Fitting a nanobody to a Rho-binding antiterminator

The nanobody in this study covers a surface made mostly of beta strands, where aromatic and aliphatic side chains lie among charged ones. That surface belongs to a Rho-binding antiterminator from Cytophagales.

The target sequence: MYMTTSAYTPISCTFHGYLESWMKQQQACKIRYRQDDGSSVQVSSRIIDLFSWQGAEYLLMEKGQLIRLERLESVNDTSSLGLEI

The starting nanobody: QVQLQESGGGLVQAGDSLRLSCTTSGSSISRYNVGWFRQAPGEEREFGASILWGDKTIYADSVKGRFTISRDNAKNTVYLQMNSLKAEDTAVYYCAASGRDRDLHIENYAYWGQGTQVTVSS

Predicted starting complex, target first:
């Protein structure tokens, strides 16, 4: 069962679509995400997979890092927050 | 704290198979995501494959279809079966384990073995 805390903001369908497009193009992405201690980190990486597992959605980076999509803050300067269709 | 030891490296010929082992001590391997990484001379360390707690497997494109990662919890061991080896697979192979936070969503491999050499001659 997928569960989120009140501290997380869900990602939009539009933002998810951007992630899929960048992955398919094998584009190096500037990925900013929130760590468990609340701090933000920015890395440069290709996205090599997007998948669902045990009720959550994940992004796999080229270096093997796995990020739940709800922890993403921006990718390629596109914010995960406030995007609506 | 978990400690990792790789074994099974060696010299093989292109087309051969080889199985690497990563044995853990100090904690049960079933509580970690465990990955295999490799580093060729003069290159950055490259992701190969990982097995998540709950036995989901993920692979880099360069090895998908040829390498298989698996886990034997009773032996505290993760295996990397490498088939159809190519000269470009020549590297030092490292086993790595994540932190213990299965509820969280960011994997940083905190624990590393010393590496085992795989050399594939053509």
């Amino acid at each position: 069962m997928y569960m989120t805390t009140s501290a997380y903001t869900p990602i939009s369908c539009t933002f998810h679509g951007y992630l899929e497009s960048w992955m398919k193009q094998q584009q190096a992405c500037k990925i900013r995400y929130r760590q468990d201690d609340g701090s933000s980190v920015q890395v440069s990486s290709r996205i090599i997979d997007l998948f669902s597992w045990q009720g959550a959605e994940y992004l796999l980076m080229e270096k093997g890092q796995l990020i739940r999509l709800e922890r993403l803050e921006s990718v390629n300067d596109t914010s995960s927050l406030g995007l609506e269709i | 704290q978990v400690q990792l030891q790789e074994s099974g490296g060696g010299l093989v010929q292109a087309g051969d198979s080889l199985r690497l082992s990563c044995t853990t001590s100090g904690s049960s391997i079933s509580r970690y995501n465990v990955g295999w990484f490799r580093q060729a001379p003069g290159e950055e360390r490259e992701f190969g494959a990982s097995i998540l707690w709950g036995d989901k497997t993920i692979y880099a494109d360069s090895v998908k279809g040829r390498f298989t990662i698996s886990r034997d919890n009773a032996k505290n061991t993760v295996y990397l079966q490498m088939n159809s080896l190519k000269a470009e697979d020549t590297a030092v192979y490292y086993c790595a384990a994540s932190g213990r936070d299965r509820d969280l969503h960011i994997e940083n491999y905190a624990y590393w073995g010393q590496g085992t050499q795989v050399t594939v001659s053509s």

All structures and outcomes here are computed, and no affinity is measured. Numbering runs sequentially along each chain, without an antibody scheme. Each variant is built from, and compared with, the best design so far, called the working design. Every replacement is in the binder, usually in its CDR2 or CDR3 loop.

Q: If you try D to L at position 101, what would you anticipate for binding?

A: Essentially no predicted change, so the starting design stays. Neither side chain keeps steady contact with the target from this CDR3 position. The binder shifts and gains contacts elsewhere, including its L104 against target L66, without net benefit.

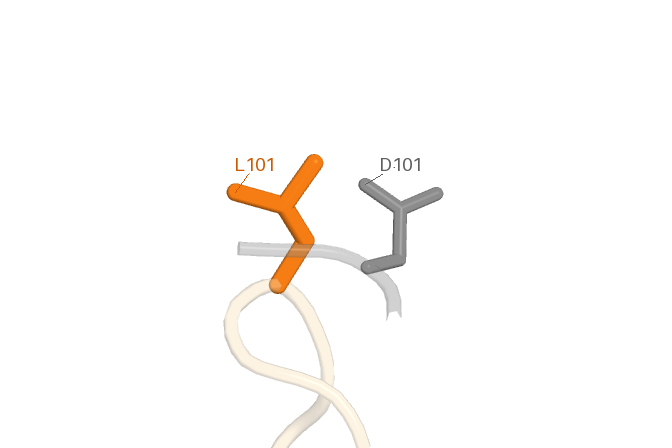
D to L at position 101, with the old binder overlaid on the new pose and no target residue in range; close-ups show old side chains gray, new ones orange and target residues blue. The close-ups each come from a single predicted structure, whose polar contacts are dashed; a bond that most other predictions lack is treated as absent in the text.

Q: Suppose someone swaps in G to D at position 54 and L to F at position 104. Is that an upgrade?

A: No, a predicted downgrade. G54 in CDR2 grazes target W53 and Q54, while L104 in CDR3 rests against target D36. Both replacements add bulk, and the variant has no reliable placement, so either could be responsible.

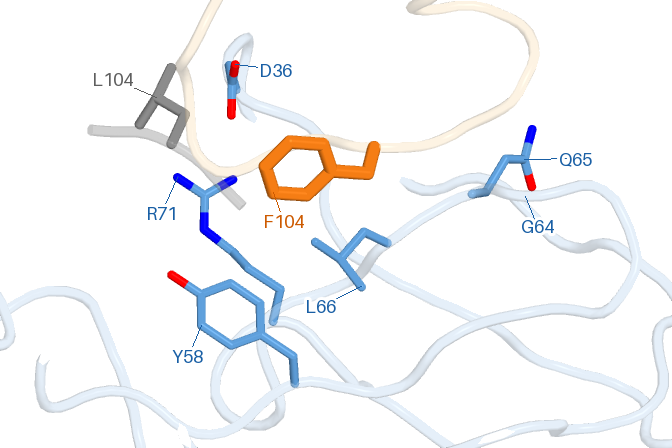
L to F at position 104, overlaid on the earlier pose near target D36, Y58 and L66.

Q: Would D to T at position 103 with Y to D at position 109 beat the working design?

A: Probably not; it is predicted to fall short. The original CDR3 residues only brush target R68 and G64, respectively. Such light contacts do little to explain why the variant's pose becomes uncertain.

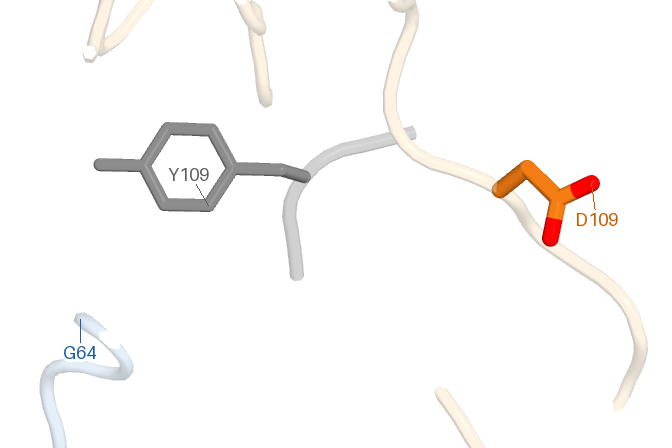
Y to D at position 109, overlaid on the earlier pose beside target G64.

Q: Which way does binding move with K to V at position 56?

A: Steeply downward in the prediction, with no convincing docking. K56 in CDR2 lies against target F51 and W53. Lysine offers aromatic rings a long hydrocarbon stem and a positive tip, and short, branched valine probably cannot substitute.

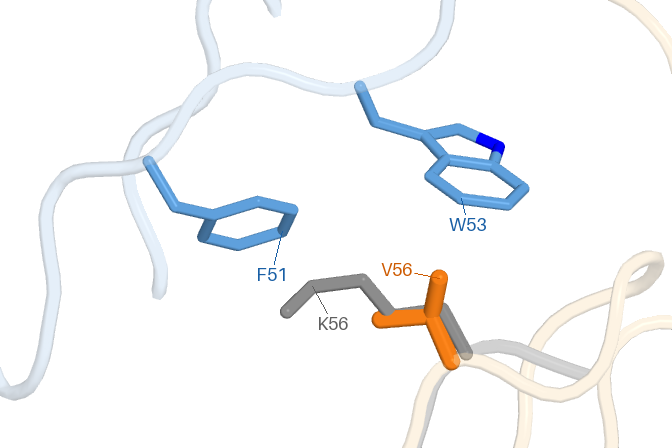
K to V at position 56, beside target F51 and W53.

Q: What would you expect from L to V at position 52 and Y to Q at position 109?

A: A predicted decline, and an unsettled pose. L52 in CDR2 nestles against target W53 and L66, while Y109 skims target G64. Valine may be too short for that hydrophobic patch, although the tyrosine is lost too.

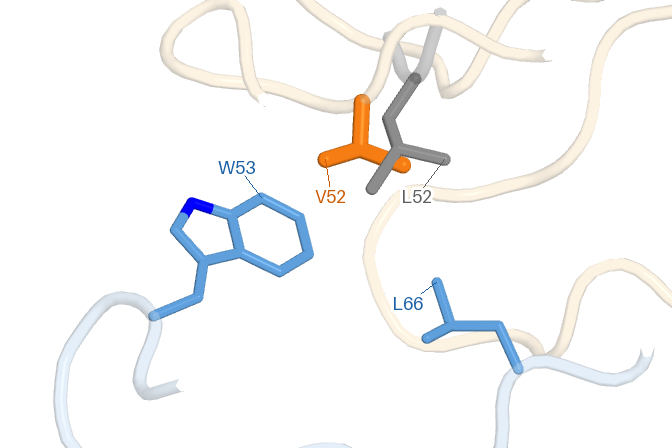
L to V at position 52, beside target W53 and L66.

Q: Is I to R at position 58 an upgrade?

A: No, the model rates it a downgrade and cannot place it dependably. I58 in CDR2 leans on target L60, a nonpolar neighbor that plausibly suits a compact side chain better than a long, charged one.

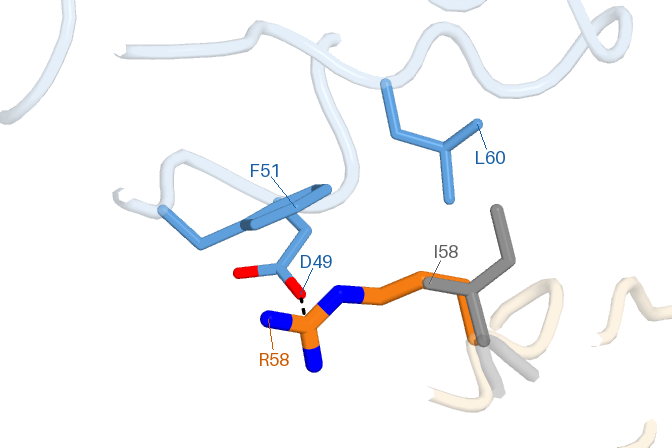
I to R at position 58, near target D49, F51 and L60.

Q: Assuming D to G at position 103 and I to V at position 106 are built in, does the variant come out ahead?

A: Probably not; predicted binding is weaker and the pose unclear. D103 lightly touches target R68, and I106 in CDR3 sits against target Y33 and Q35. A looser backbone or reduced packing could each account for this.

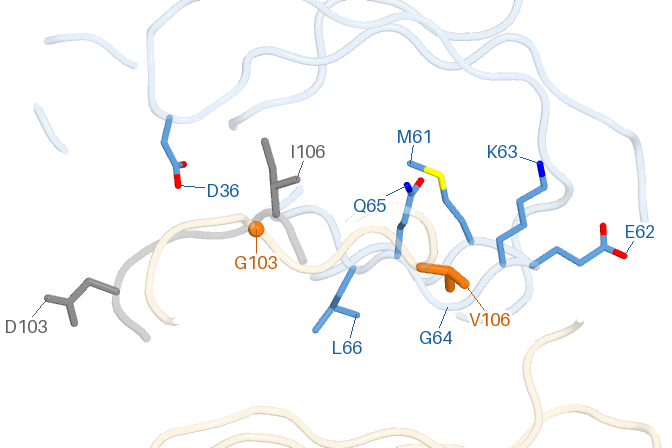
D to G at position 103 and I to V at position 106, overlaid on the earlier pose near target D36, Q65 and L66.

Q: In which direction do I to N at position 58 and H to F at position 105 take binding?

A: Upward: predicted binding improves, and this becomes the working design. N58 keeps the contact with target L60. In CDR3, H105 touches target R68, while F105 reaches both R68 and R71 as the binder shifts. A phenyl ring pairs well with arginine, though neither replacement is tested alone. The gain comes despite binder D103 now approaching the similarly charged target D36.

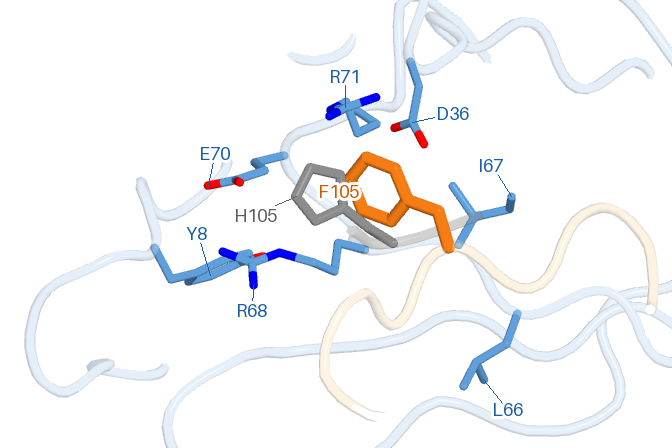
H to F at position 105, near target I67, R68 and R71.

Q: If you try G to N at position 54 and K to N at position 56, what happens?

A: A large predicted decline, with no trustworthy pose. G54 only grazes target W53, whereas K56 lies on both F51 and W53. Losing lysine's reach is a likely cause, given the valine result.

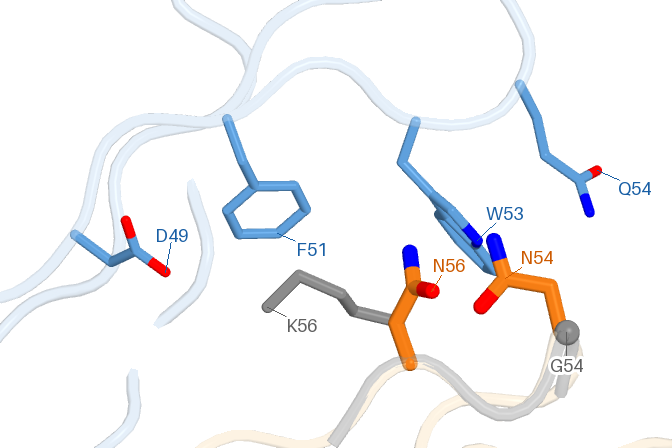
G to N at position 54 and K to N at position 56, overlaid on the earlier pose near target F51, W53 and Q54.

Q: Suppose L to Y at position 52 comes with F to Y at position 105. An upgrade?

A: No, a major predicted downgrade that leaves the docking unresolved. L52 meets target W53 and L66, and F105 meets target R68 and R71. The larger ring at 52 or the added hydroxyl at 105 may not fit.

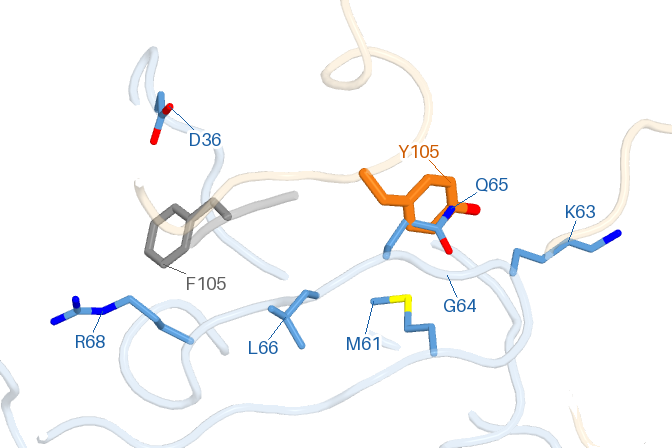
F to Y at position 105, overlaid on the earlier pose near target D36, L66 and R68.

Q: Would D to S at position 103 and I to P at position 106 outdo the working design?

A: Probably not; the prediction falls far short, without a clear pose. Serine removes the charge near target D36, but I106 now rests on target L66 and shares a backbone hydrogen bond with it. Proline lacks an amide hydrogen and restricts the backbone, so it may break that pairing.

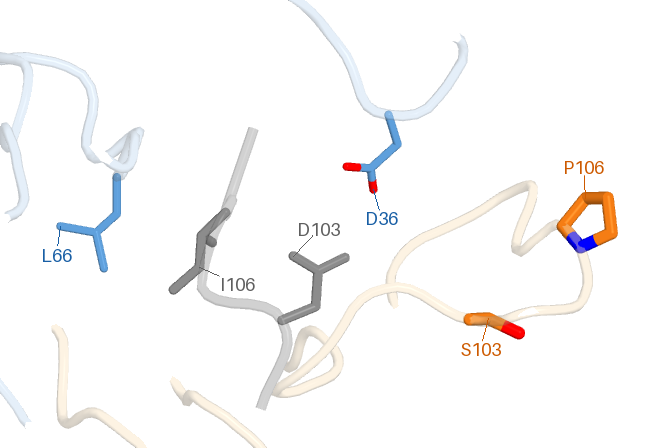
D to S at position 103 and I to P at position 106, overlaid on the earlier pose near target D36 and L66.

Q: Where does binding go with K to E at position 56 and D to E at position 103?

A: Sharply downward in the model, which finds no firm placement. Glutamate at 56 offers target F51 and W53 a negative charge, which aromatic faces generally disfavor. At 103 it preserves the possible repulsion with target D36.

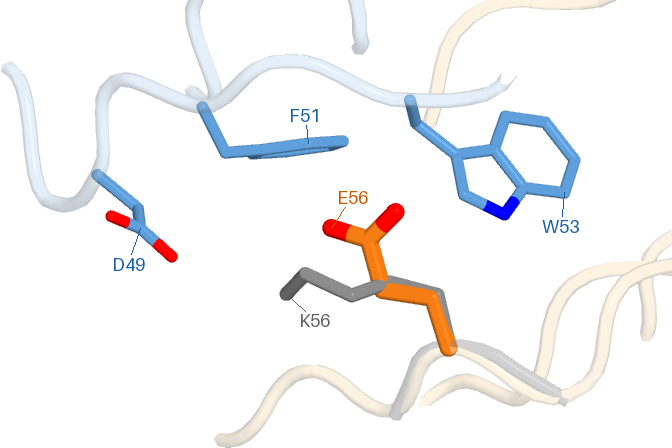
K to E at position 56, overlaid on the earlier pose near target D49, F51 and W53.

Q: What would you anticipate from L to F at position 52 and N to Q at position 58?

A: A severe predicted decline, with the pose in doubt. L52 fits against target W53 and L66, and N58 against target L60. Both replacements are larger, so crowding is one plausible explanation.

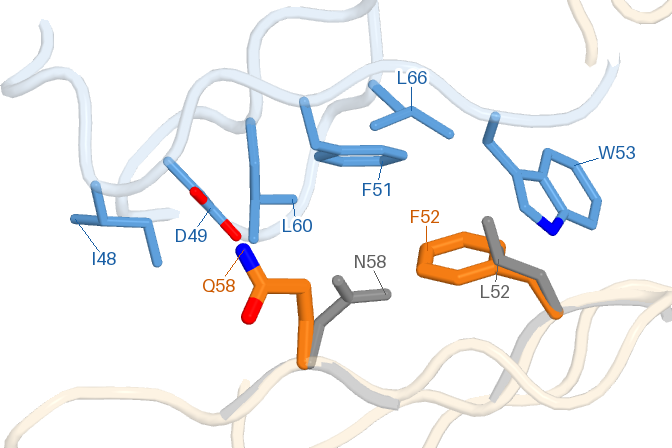
L to F at position 52 and N to Q at position 58, overlaid on the earlier pose near target W53, L60 and L66.

Q: Does swapping K to S at position 56 and F to I at position 105 upgrade binding?

A: No, it is a large computed downgrade, lacking a credible pose. The variant gives up the lysine on target F51 and W53 and the ring beside target R68 and R71. It may lose a favorable cation–aromatic pairing in each place.

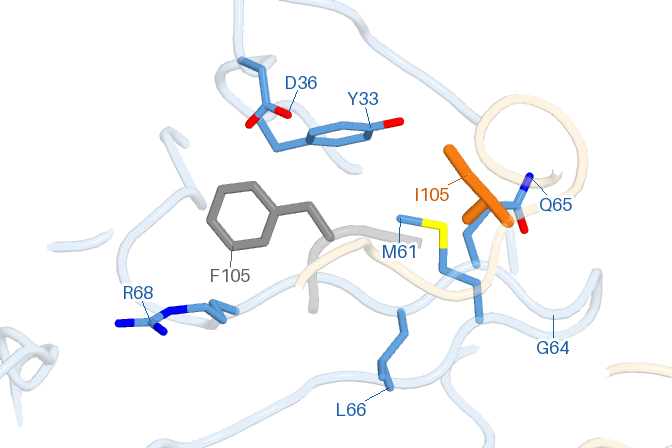
F to I at position 105, overlaid on the earlier pose near target Y33, L66 and R68.

Q: Would a variant with A to D at position 110 beat the working design?

A: Most likely yes, by the prediction, and it is carried forward. Neither residue at this CDR3 position steadily touches the target, yet binder E107 gains hydrogen bonds to target Y33 and Q35. The effect may be indirect, through the loop's shape.

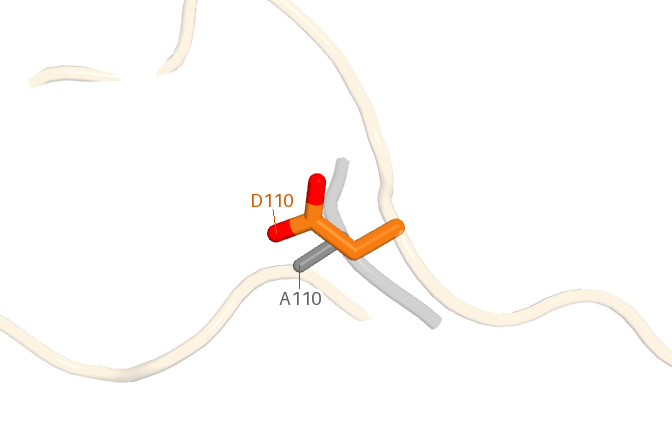
A to D at position 110, with no target residue close enough to draw.

Q: Which way do L to D at position 104 and E to V at position 107 move binding?

A: Neither way in the prediction, so the working design stays. L104 by now lies against target W53, Y58 and L66, whereas aspartate only brushes Y58 and R68. Valine loses E107's hydrogen bonds to target Y33 and Q35 but takes over I106's backbone pairing with target L66. Binder F105 also gains a backbone bond to target R68, so the shifted pose seems to compensate.

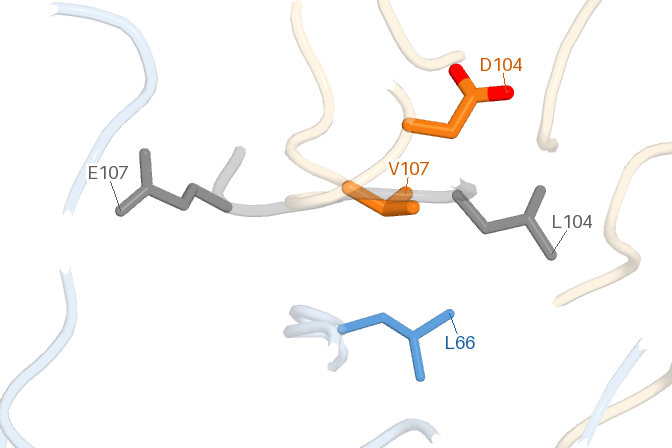
L to D at position 104 and E to V at position 107, with the old binder overlaid on the new pose near target L66.

Q: If you try D to R at position 55, what should you expect?

A: A predicted decline. Neither residue at this CDR2 position holds a steady target contact, so the contacts leave the cost of reversing the charge unexplained.

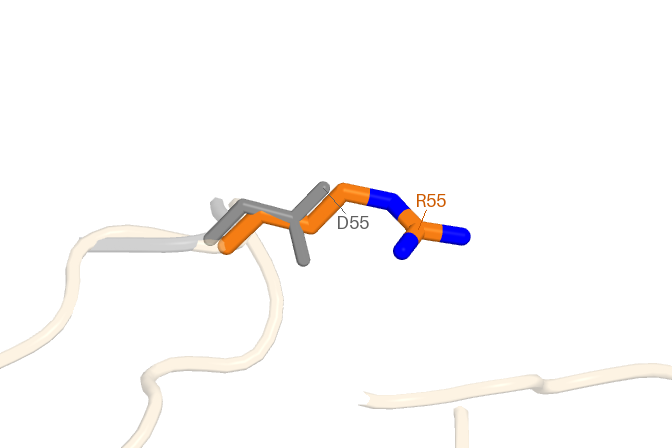
D to R at position 55, with no target residue close enough to draw.

Q: Suppose G to K at position 54 joins I to L at position 106. Is that an upgrade?

A: No, a large predicted downgrade. K54 makes fuller contact than glycine, lying against target W53 and Q54, but L106 loses I106's hold on target L66. In the shifted pose, binder L104 takes that backbone bond and R102 forms a salt bridge with target D36. These gains apparently cannot offset the losses, which include binder E107's contacts with target Y33 and Q35 and framework E44's salt bridge to target K63.

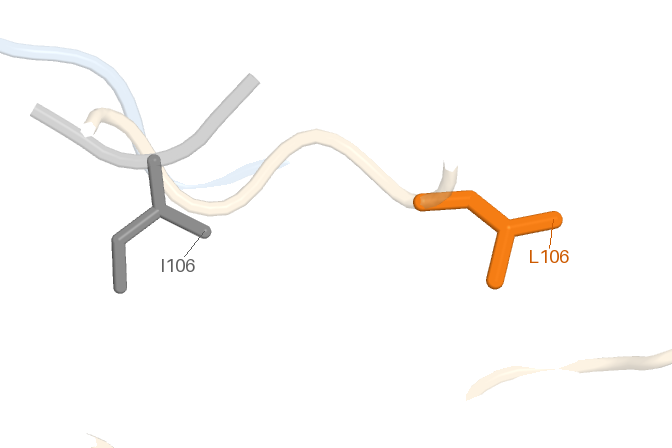
I to L at position 106, with the old binder overlaid on the new pose and no target residue in range.

Q: Would G to P at position 99 and N to S at position 108 beat the working design?

A: Most likely yes; predicted binding improves, and both are kept. Neither CDR3 position steadily contacts the target before or after, but the binder's W53 gains contact with target T5. Proline may stiffen the loop, though its contribution cannot be separated from serine's.

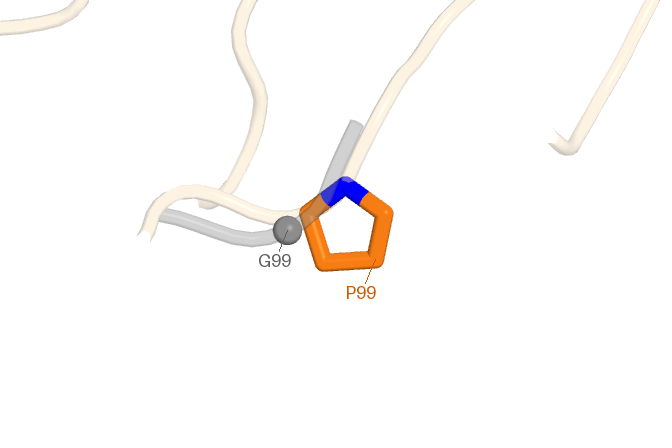
G to P at position 99, with no target residue close enough to draw.

That variant is the best overall, carrying N58, P99, F105, S108 and D110. It is predicted to bind far better than the start, with moderate confidence in the modelled interface.

The final nanobody: QVQLQESGGGLVQAGDSLRLSCTTSGSSISRYNVGWFRQAPGEEREFGASILWGDKTNYADSVKGRFTISRDNAKNTVYLQMNSLKAEDTAVYYCAASPRDRDLFIESYDYWGQGTQVTVSS

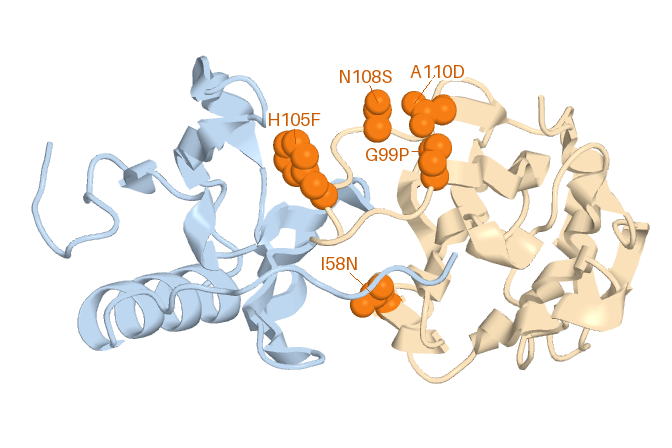
The final complex, with the target pale blue, the binder pale orange and side chains changed from the start as orange spheres.

What does this target want? In CDR2, the predictions favor long, positive K56 against target F51 and W53, medium-sized hydrophobic L52 against target L66, and a compact residue such as N58 beside target L60. In the framework, F47 covers target I48, K63 and G64, while acidic E44 and D61 pair with target K63 and R46, though none of these is varied.

In CDR3, they favor aromatic F105, which ends up among target Y33, Q35, I67 and R71, and I106 with its backbone paired to target L66. D103 forms a salt bridge with target R71, and R102 lies along the target's N-terminal loop. Hydrophobic L104 and hydrogen-bonding E107 complete the contact, although a rearranged loop can do about as well without them.

The predictions argue against replacing K56 with shorter or acidic residues, or putting arginine at 55 or 58. Variants that alter positions 52, 54, 103 or 106 also fare poorly, always alongside another replacement. CDR3 positions away from the target deserve attention too, since predicted binding can improve where the new side chain makes no steady contact.